Substitutions in a minibinder against an aspartyl protease from Myroides indicus

Target protease sequence, possibly a single domain: MVTAIYCFLVNCTTFIQYLYKCTTGNIINNKSYIHSFYLQSGYSGGLLYDNQFSDTNLLPGKLKIIEKKILKNSYGQEIIIKQGVLPQMKIGNLQMENVLAGFFTGDIKNQKYSLFGADLLKRFNWIFDVDRKIAYIQPSKLFNSDY

Starting minibinder, 94 residues: PSEKFLELLIELIRKIIEVAESGSDDEEKFREIFDEFLKKVEENGLPDEVVKFFMNDMGDFIEENFKDLSEDEKAFLFQLLQSFFFRNFFEEVN

Modelled complex:
């Protein structure tokens, strides 16, 4: 099944660069939270909620937390991202259940943009229509991959 | 943040902007600029400031010091820096 989604191209006339984002319905307890996510292959997880969206909607308390992603560097510093389960996500005419969704924890703040990570990107085949600012997506062979 | 760290940050972002304005899609140019920044941070004994900046201060720093950029251009800078931060400064630990 192919569905069209609005896929905003960042038209940076100064920065001849392109940046893609998509909008999803994030459904928890029959309430839908509409939110936009930047497509980011550099993040290995699923969704990653920015601080404002997460805090304003009290998302950490509403999702079942299943694991922590710990990032460390050679200087001994670490970052902890909690991973929760989003019960349902709608993207275009498609629906997914039990989507991995992360939150920044601790004193982490000013993370201004939410991410649609590589784990979710791989689950769709993407055709971008730059002129119309639309992406056509369909389930890929990896749509039902384990997370 | 220390005065030296802010100096290194401005140098990093200025170089990124120059590449972005040229229209280069060569990810390696951005990577080289970021690696040079991290090398200078280490040489100046400032690695603790990198984590604080990227996790807490980066958004406000961009908003306050690059006001003439569009919201989309600021988002690009944020996303590019965050991507290199996730890929190149930290490793996942199981």
């Amino acid at each position: 099944m192919v569905t069209a989604i609005y896929c905003f191209l960042v038209n940076c006339t100064t920065f001849i660069q392109y940046l893609y984002k998509c909008t999803t319905g994030n459904i928890i307890n029959n309430k839908s939270y509409i939110h936009s996510f930047y497509l980011q292959s550099g993040y290995s997880g699923g969704l990653l909620y920015d601080n404002q969206f997460s805090d304003t909607n009290l998302l950490p308390g509403k999702l079942k937390i299943i694991e922590k992603k710990i990032l460390k560097n050679s200087y001994g510093q670490e970052i902890i991202i909690k991973q929760g389960v989003l019960p349902q996500m709608k993207i275009g005419n498609l629906q997914m259940e039990n989507v991995l969704a992360g939150f920044f924890t601790g004193d982490i703040k000013n993370q201004k943009y939410s991410l649609f990570g590589a784990d979710l990107l791989k689950r769709f085949n993407w055709i971008f229509d730059v002129d119309r600012k639309i992406a056509y997506i369909q389930p890929s062979k990896l749509f039902n991959s384990d997370y | 943040p220390s005065e030296k760290f802010l100096e290194l940050l401005i140098e990093l972002i200025r170089k990124i902007i120059e590449v972005a304005e040229s229209g280069s899609d060569d990810e390696e140019k951005f990577r080289e600029i970021f690696d040079e920044f991290l090398k200078k941070v280490e040489e100046n004994g400032l690695p603790d400031e990198v984590v604080k900046f990227f996790m807490n201060d980066m958004g406000d720093f961009i908003e306050e010091n690059f006001k003439d950029l569009s919201e989309d251009e600021k988002a690009f800078l944020f996303q590019l820096l965050q991507s290199f931060f996730f890929r190149n400064f930290f490793e996942e630990v199981n």

The site on the target combines strands and loops. At the start, target Phe15 meets the binder's first and fifth helices, while target Tyr75 and Gln77 face its third helix. The target loop from Ile108 to Tyr113 touches the binder's middle section and fifth helix, and the target strand from Lys69 to Asn73 runs beside the binder's C-terminal tail. All structures here are computed, and every statement about binding is a prediction from those models, not a measurement.

1. Changing binder glutamate 73 to arginine leaves computed binding about level. In the fifth helix, the glutamate lies against target Cys12 and Phe15 and hydrogen-bonds to Thr14, whereas the arginine keeps only the Phe15 contact. Neither the negative charge nor that hydrogen bond appears essential. The starting design remains the running best.

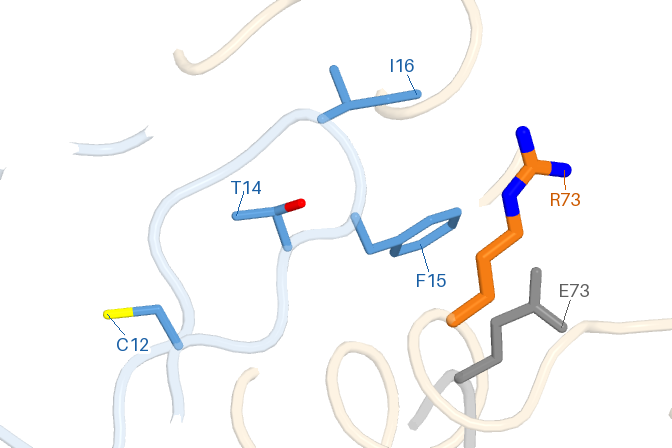
Binder glutamate 73 to arginine near target Cys12, Thr14 and Phe15, with the old side chain in gray, the new one in orange and target residues in blue. In every panel, a dashed line is a polar contact in that particular model; only those that persist from model to model count as bonds in the text.

2. Proline 47 to lysine and methionine 55 to proline, made together in the binder, come out ahead in the prediction. In the third helix, Pro47 rests on target Tyr75 and makes a backbone hydrogen bond to Gln77, while Lys47 only grazes Tyr75. In a binder loop, Met55 reaches target Ile79, Phe104, Ile108 and Gln111, of which Pro55 retains just Ile108. Elsewhere, binder Val51 takes up contacts with target Tyr75 and Gln77, and binder Glu71 gains a hydrogen bond to target Tyr113, although binder Glu42 loses Tyr75. These rearrangements may outweigh the local losses, but neither substitution can be credited alone. Both enter the running best.

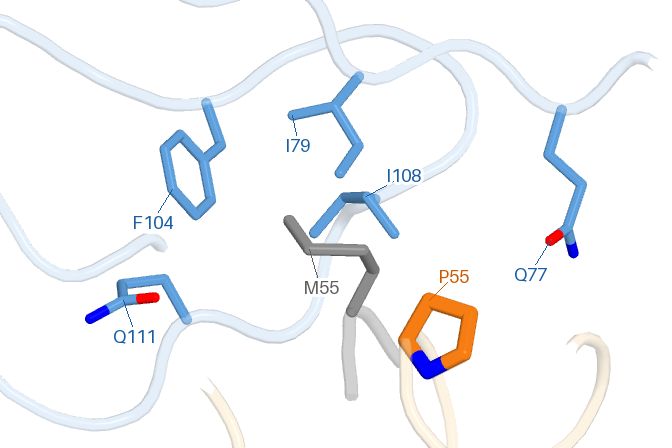
Binder methionine 55 to proline, with target Ile79, Phe104, Ile108 and Gln111.

3. With binder aspartate 72 changed to phenylalanine, computed binding goes down sharply. This fifth-helix aspartate forms a salt bridge with target Lys21 and a hydrogen bond with target Tyr38. The ring still touches both, along with target Asn11 and Leu19, but cannot replace either polar interaction. The patch seems to need a charged partner more than added nonpolar surface, and Asp72 stays.

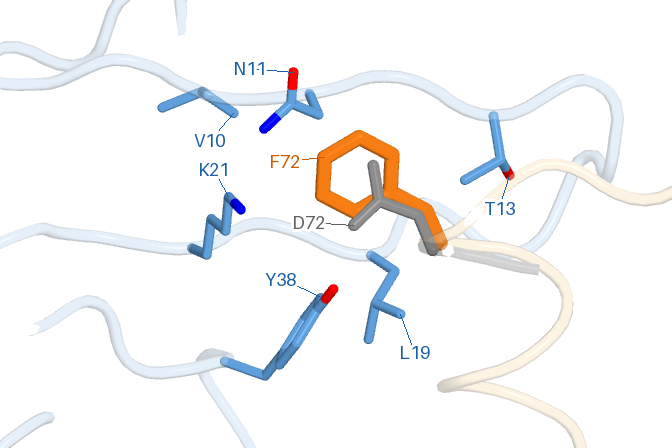
Binder aspartate 72 to phenylalanine among target Asn11, Leu19, Lys21 and Tyr38.

4. Phenylalanine 90 to tyrosine, in the binder's tail, is expected to enhance affinity. The ring keeps its place against target Leu71, Lys72, Asn73 and Ile79, and a hydrogen bond to Asn73 appears. Both this position and binder Val51 lose contact with target Gln77. The likely benefit is a hydroxyl that finds a polar partner while most of the aromatic packing survives. Tyr90 is carried forward.

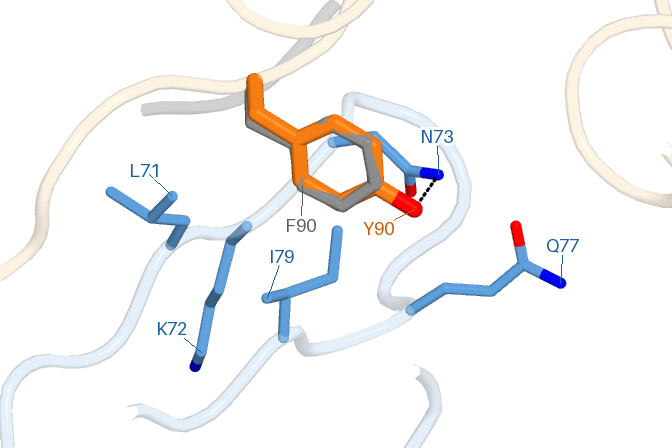
Binder phenylalanine 90 to tyrosine beside target Leu71, Lys72, Asn73 and Ile79.

5. The binder pair leucine 69 to phenylalanine and phenylalanine 78 to tryptophan is predicted to destabilize the complex. The loop residue Leu69 touches target Phe15, but its replacement finds no lasting partner. In the fifth helix, Phe78 spans target Gln111, Lys112 and Tyr113, while the tryptophan meets only Tyr113. Either larger side chain may fit less well, and this trial cannot separate them. Neither is kept.

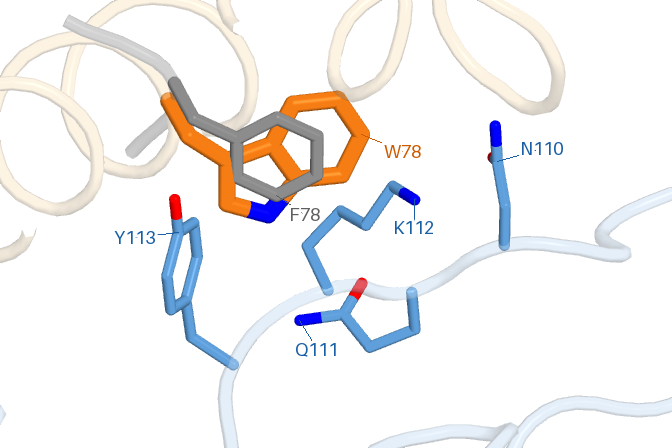
Binder phenylalanine 78 to tryptophan, with target Asn110, Gln111, Lys112 and Tyr113.

6. When binder aspartate 48 changes to tyrosine, computed binding goes up. From the third helix, the aspartate both touches and hydrogen-bonds to target Tyr75. The tyrosine keeps the contact without the bond. A broad, uncharged ring plausibly suits this aromatic neighbor better than a carboxylate, which is costly to shield from water. Tyr48 joins the running best.

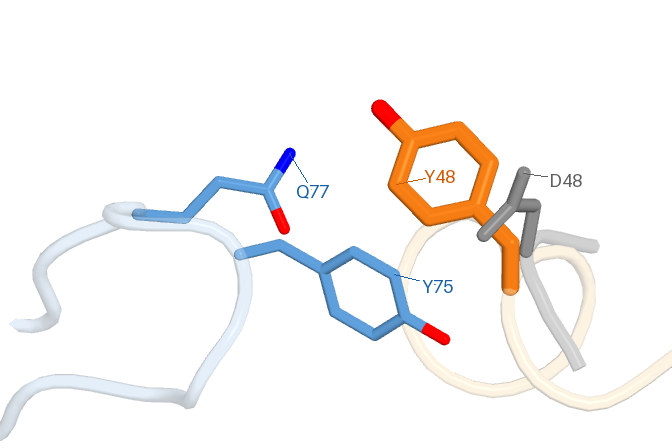
Binder aspartate 48 to tyrosine next to target Tyr75 and Gln77.

7. Leucine 77 to tryptophan, in the binder's fifth helix, comes out far behind in the prediction. The leucine only brushes target Phe15, and the tryptophan makes fuller contact with it. However, binder Asn56 loses its hydrogen bonds to the backbone of target Asp107 and Lys109, and binder Glu21 loses Phe15. The bulky ring may disturb how the helices sit, at a cost to other parts of the interface. Leu77 is retained.

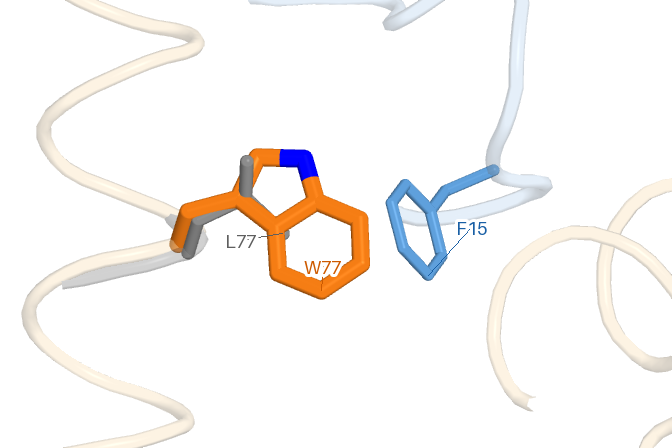
Binder leucine 77 to tryptophan, shown with target Phe15.

8. Changing binder alanine 20 to leucine along with tyrosine 48 to glutamate is expected to reduce affinity. Position 20, in the first helix, still touches target Phe15, and position 48 still touches target Tyr75. Among other changes, binder Asp60 loses a hydrogen bond to target Asn110. A penalty for returning a carboxylate to position 48 would agree with trial 6, but crowding by the leucine could also contribute. Both substitutions are dropped.

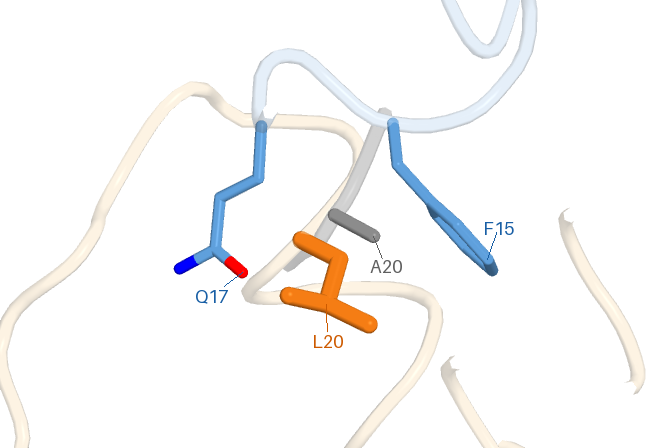
Binder alanine 20 to leucine near target Phe15 and Gln17.

9. Binder phenylalanine 78 to tryptophan, now on its own, comes out behind in the prediction. Either ring contacts target Gln111, Lys112 and Tyr113, so the local contacts do not explain the decline. Farther away, binder Glu92 loses target Lys69. The result suggests that the tryptophan accounts for at least part of the loss in trial 5. The running best keeps Phe78.

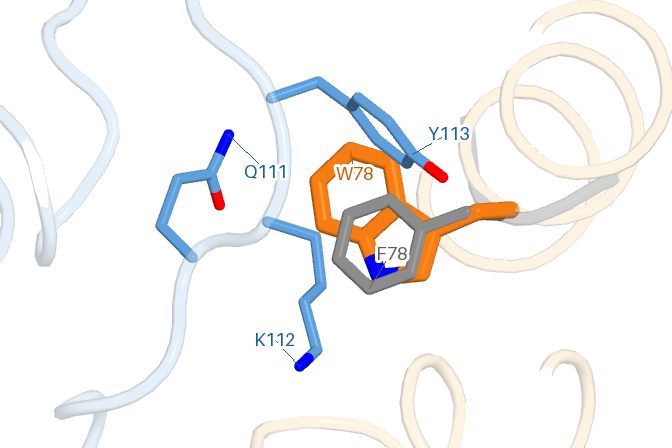
Binder phenylalanine 78 to tryptophan beside target Gln111, Lys112 and Tyr113.

10. Valine 51 to alanine with methionine 58 to valine leaves the binder's predicted affinity essentially unchanged. In the third helix, the alanine reaches target Tyr75 as Val51 does. Position 58, in the fourth helix, has no persistent contact with the target in either form. The smaller side chains seem tolerated together, but are not adopted.

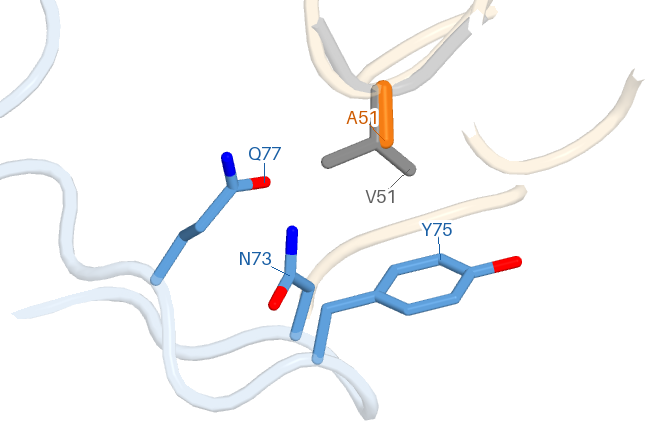
Binder valine 51 to alanine, with target Asn73, Tyr75 and Gln77.

11. After a change of binder glutamate 21 to leucine, computed binding holds about steady. This first-helix position trades contact with target Phe15 for contact with the adjacent Thr14. A nonpolar side chain apparently offers no net advantage here, and Glu21 remains.

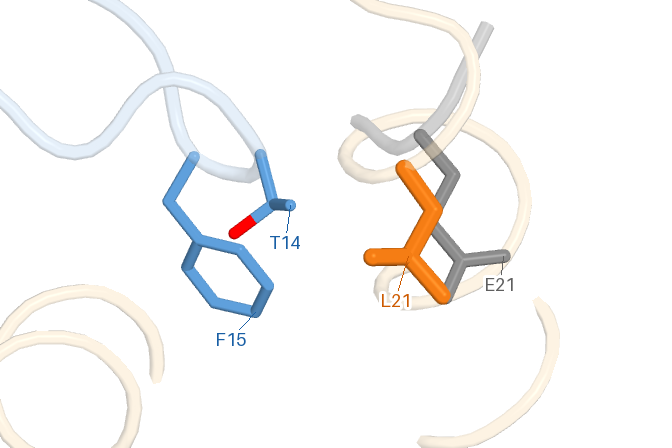
Binder glutamate 21 to leucine next to target Thr14 and Phe15.

12. Phenylalanine 85 to tryptophan, in the binder's fifth helix, comes out roughly even in the prediction. Although Phe85 touches target Ile79 in the starting design, it no longer engages the target consistently, and neither does the tryptophan. Gains elsewhere, including a hydrogen bond from binder Tyr48 to target Gln77, bring no clear benefit. The running best is unchanged.

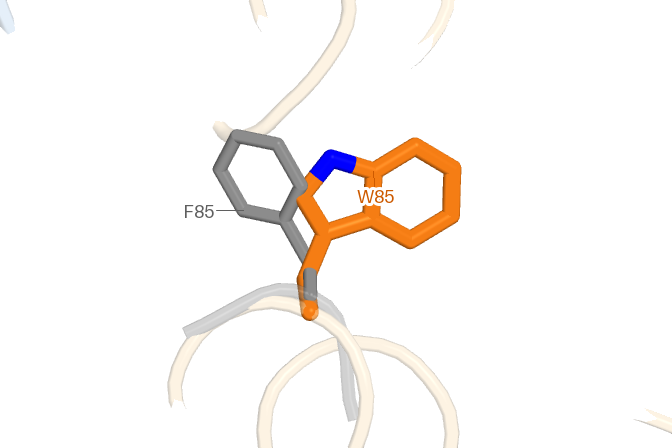
Binder phenylalanine 85 to tryptophan, with no target residue near enough to be drawn.

13. Binder valine 51 to alanine, made alone, has little effect on the predicted stability of the complex. Contact with target Tyr75 again persists. As trial 10 suggests, the valine's extra methyl groups seem to add little, but removing them gains nothing, so Val51 stays.

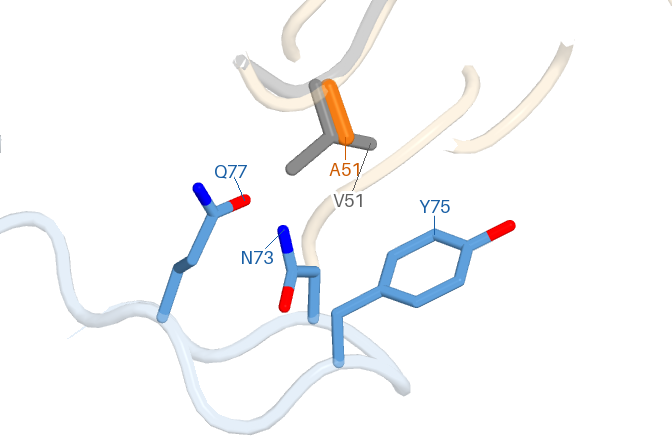
Binder valine 51 to alanine near target Asn73, Tyr75 and Gln77.

14. Lysine 52 to alanine, in the binder's third helix, is predicted to destabilize the complex greatly. Neither residue holds a stable contact with the target, so direct contacts do not explain the loss. The binder does shift on the target, however, and its Asn56 loses hydrogen bonds to the backbone of target Asp107 and Lys109. The lysine may support the binding position indirectly, through its charge or through interactions within the binder. Lys52 is kept.

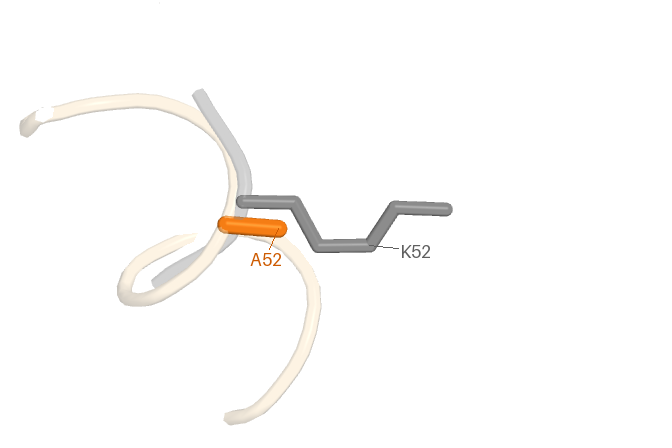
Binder lysine 52 to alanine, with no target residue close enough to appear.

15. Changing binder tyrosine 90 to isoleucine is expected to reduce affinity by a large margin. The tyrosine lies across target Leu71, Lys72, Asn73 and Ile79 and hydrogen-bonds to Asn73, while the isoleucine reaches only Leu71. Binder Asn56 also loses its bond to target Asp107. Together with trial 4, this suggests that hydrophobicity is not enough, and that the ring's reach and its hydroxyl both matter. Tyr90 stays.

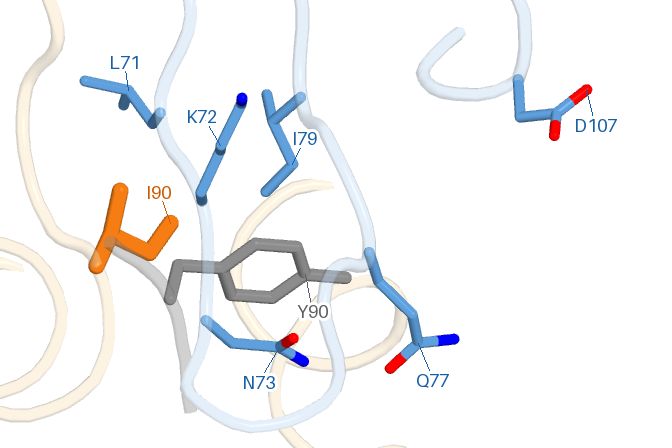
Binder tyrosine 90 to isoleucine among target Leu71, Lys72, Asn73 and Ile79.

The best design overall is the one from trial 6, which comes out far ahead of the start in the prediction and has a confidently modeled interface. It carries proline 47 to lysine, aspartate 48 to tyrosine, methionine 55 to proline and phenylalanine 90 to tyrosine.

Final sequence: PSEKFLELLIELIRKIIEVAESGSDDEEKFREIFDEFLKKVEENGLKYEVVKFFPNDMGDFIEENFKDLSEDEKAFLFQLLQSFFFRNFYEEVN

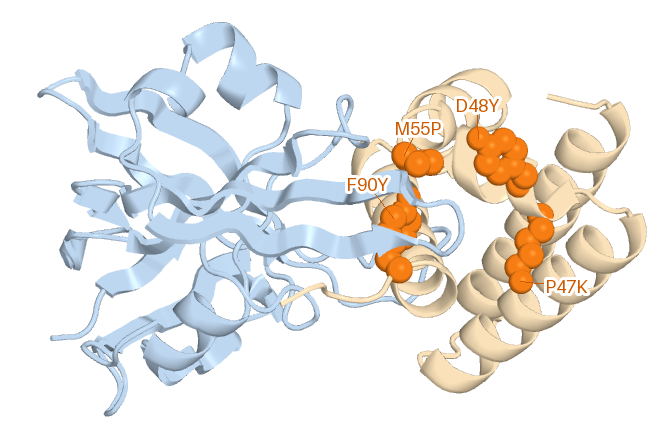
The whole final complex, with the target in pale blue, the binder in pale orange and the side chains that differ from the start as orange spheres.

Against this target, the predictions favor a tyrosine at binder position 90, covering target Leu71 and Ile79 and bonding to Asn73, and another at position 48, against target Tyr75. They favor aspartate at binder position 72, facing target Lys21 and Tyr38, and phenylalanine over tryptophan at position 78, along target Gln111 to Tyr113. Binder Lys47 and Pro55 are supported only as a pair, and Lys52 is worth keeping despite having no direct partner.

The modeled interface also rests on backbone hydrogen bonds from binder Glu91 and Val93 to target Lys72 and Ile70, and on binder Ile17, Ala20, Leu69 and Phe76 gathered around target Phe15. Binder Asn56 is never substituted, but it loses hydrogen bonds to the target's Asp107 to Asn110 loop in several of the largest predicted declines, so its amide appears worth preserving. Binder positions 21, 51, 58, 73 and 85 tolerate the substitutions tried, without gain. The predictions argue against tryptophan at binder position 77 or 78, phenylalanine in place of the charge at 72, alanine at 52, and a short branched side chain in place of the ring at 90.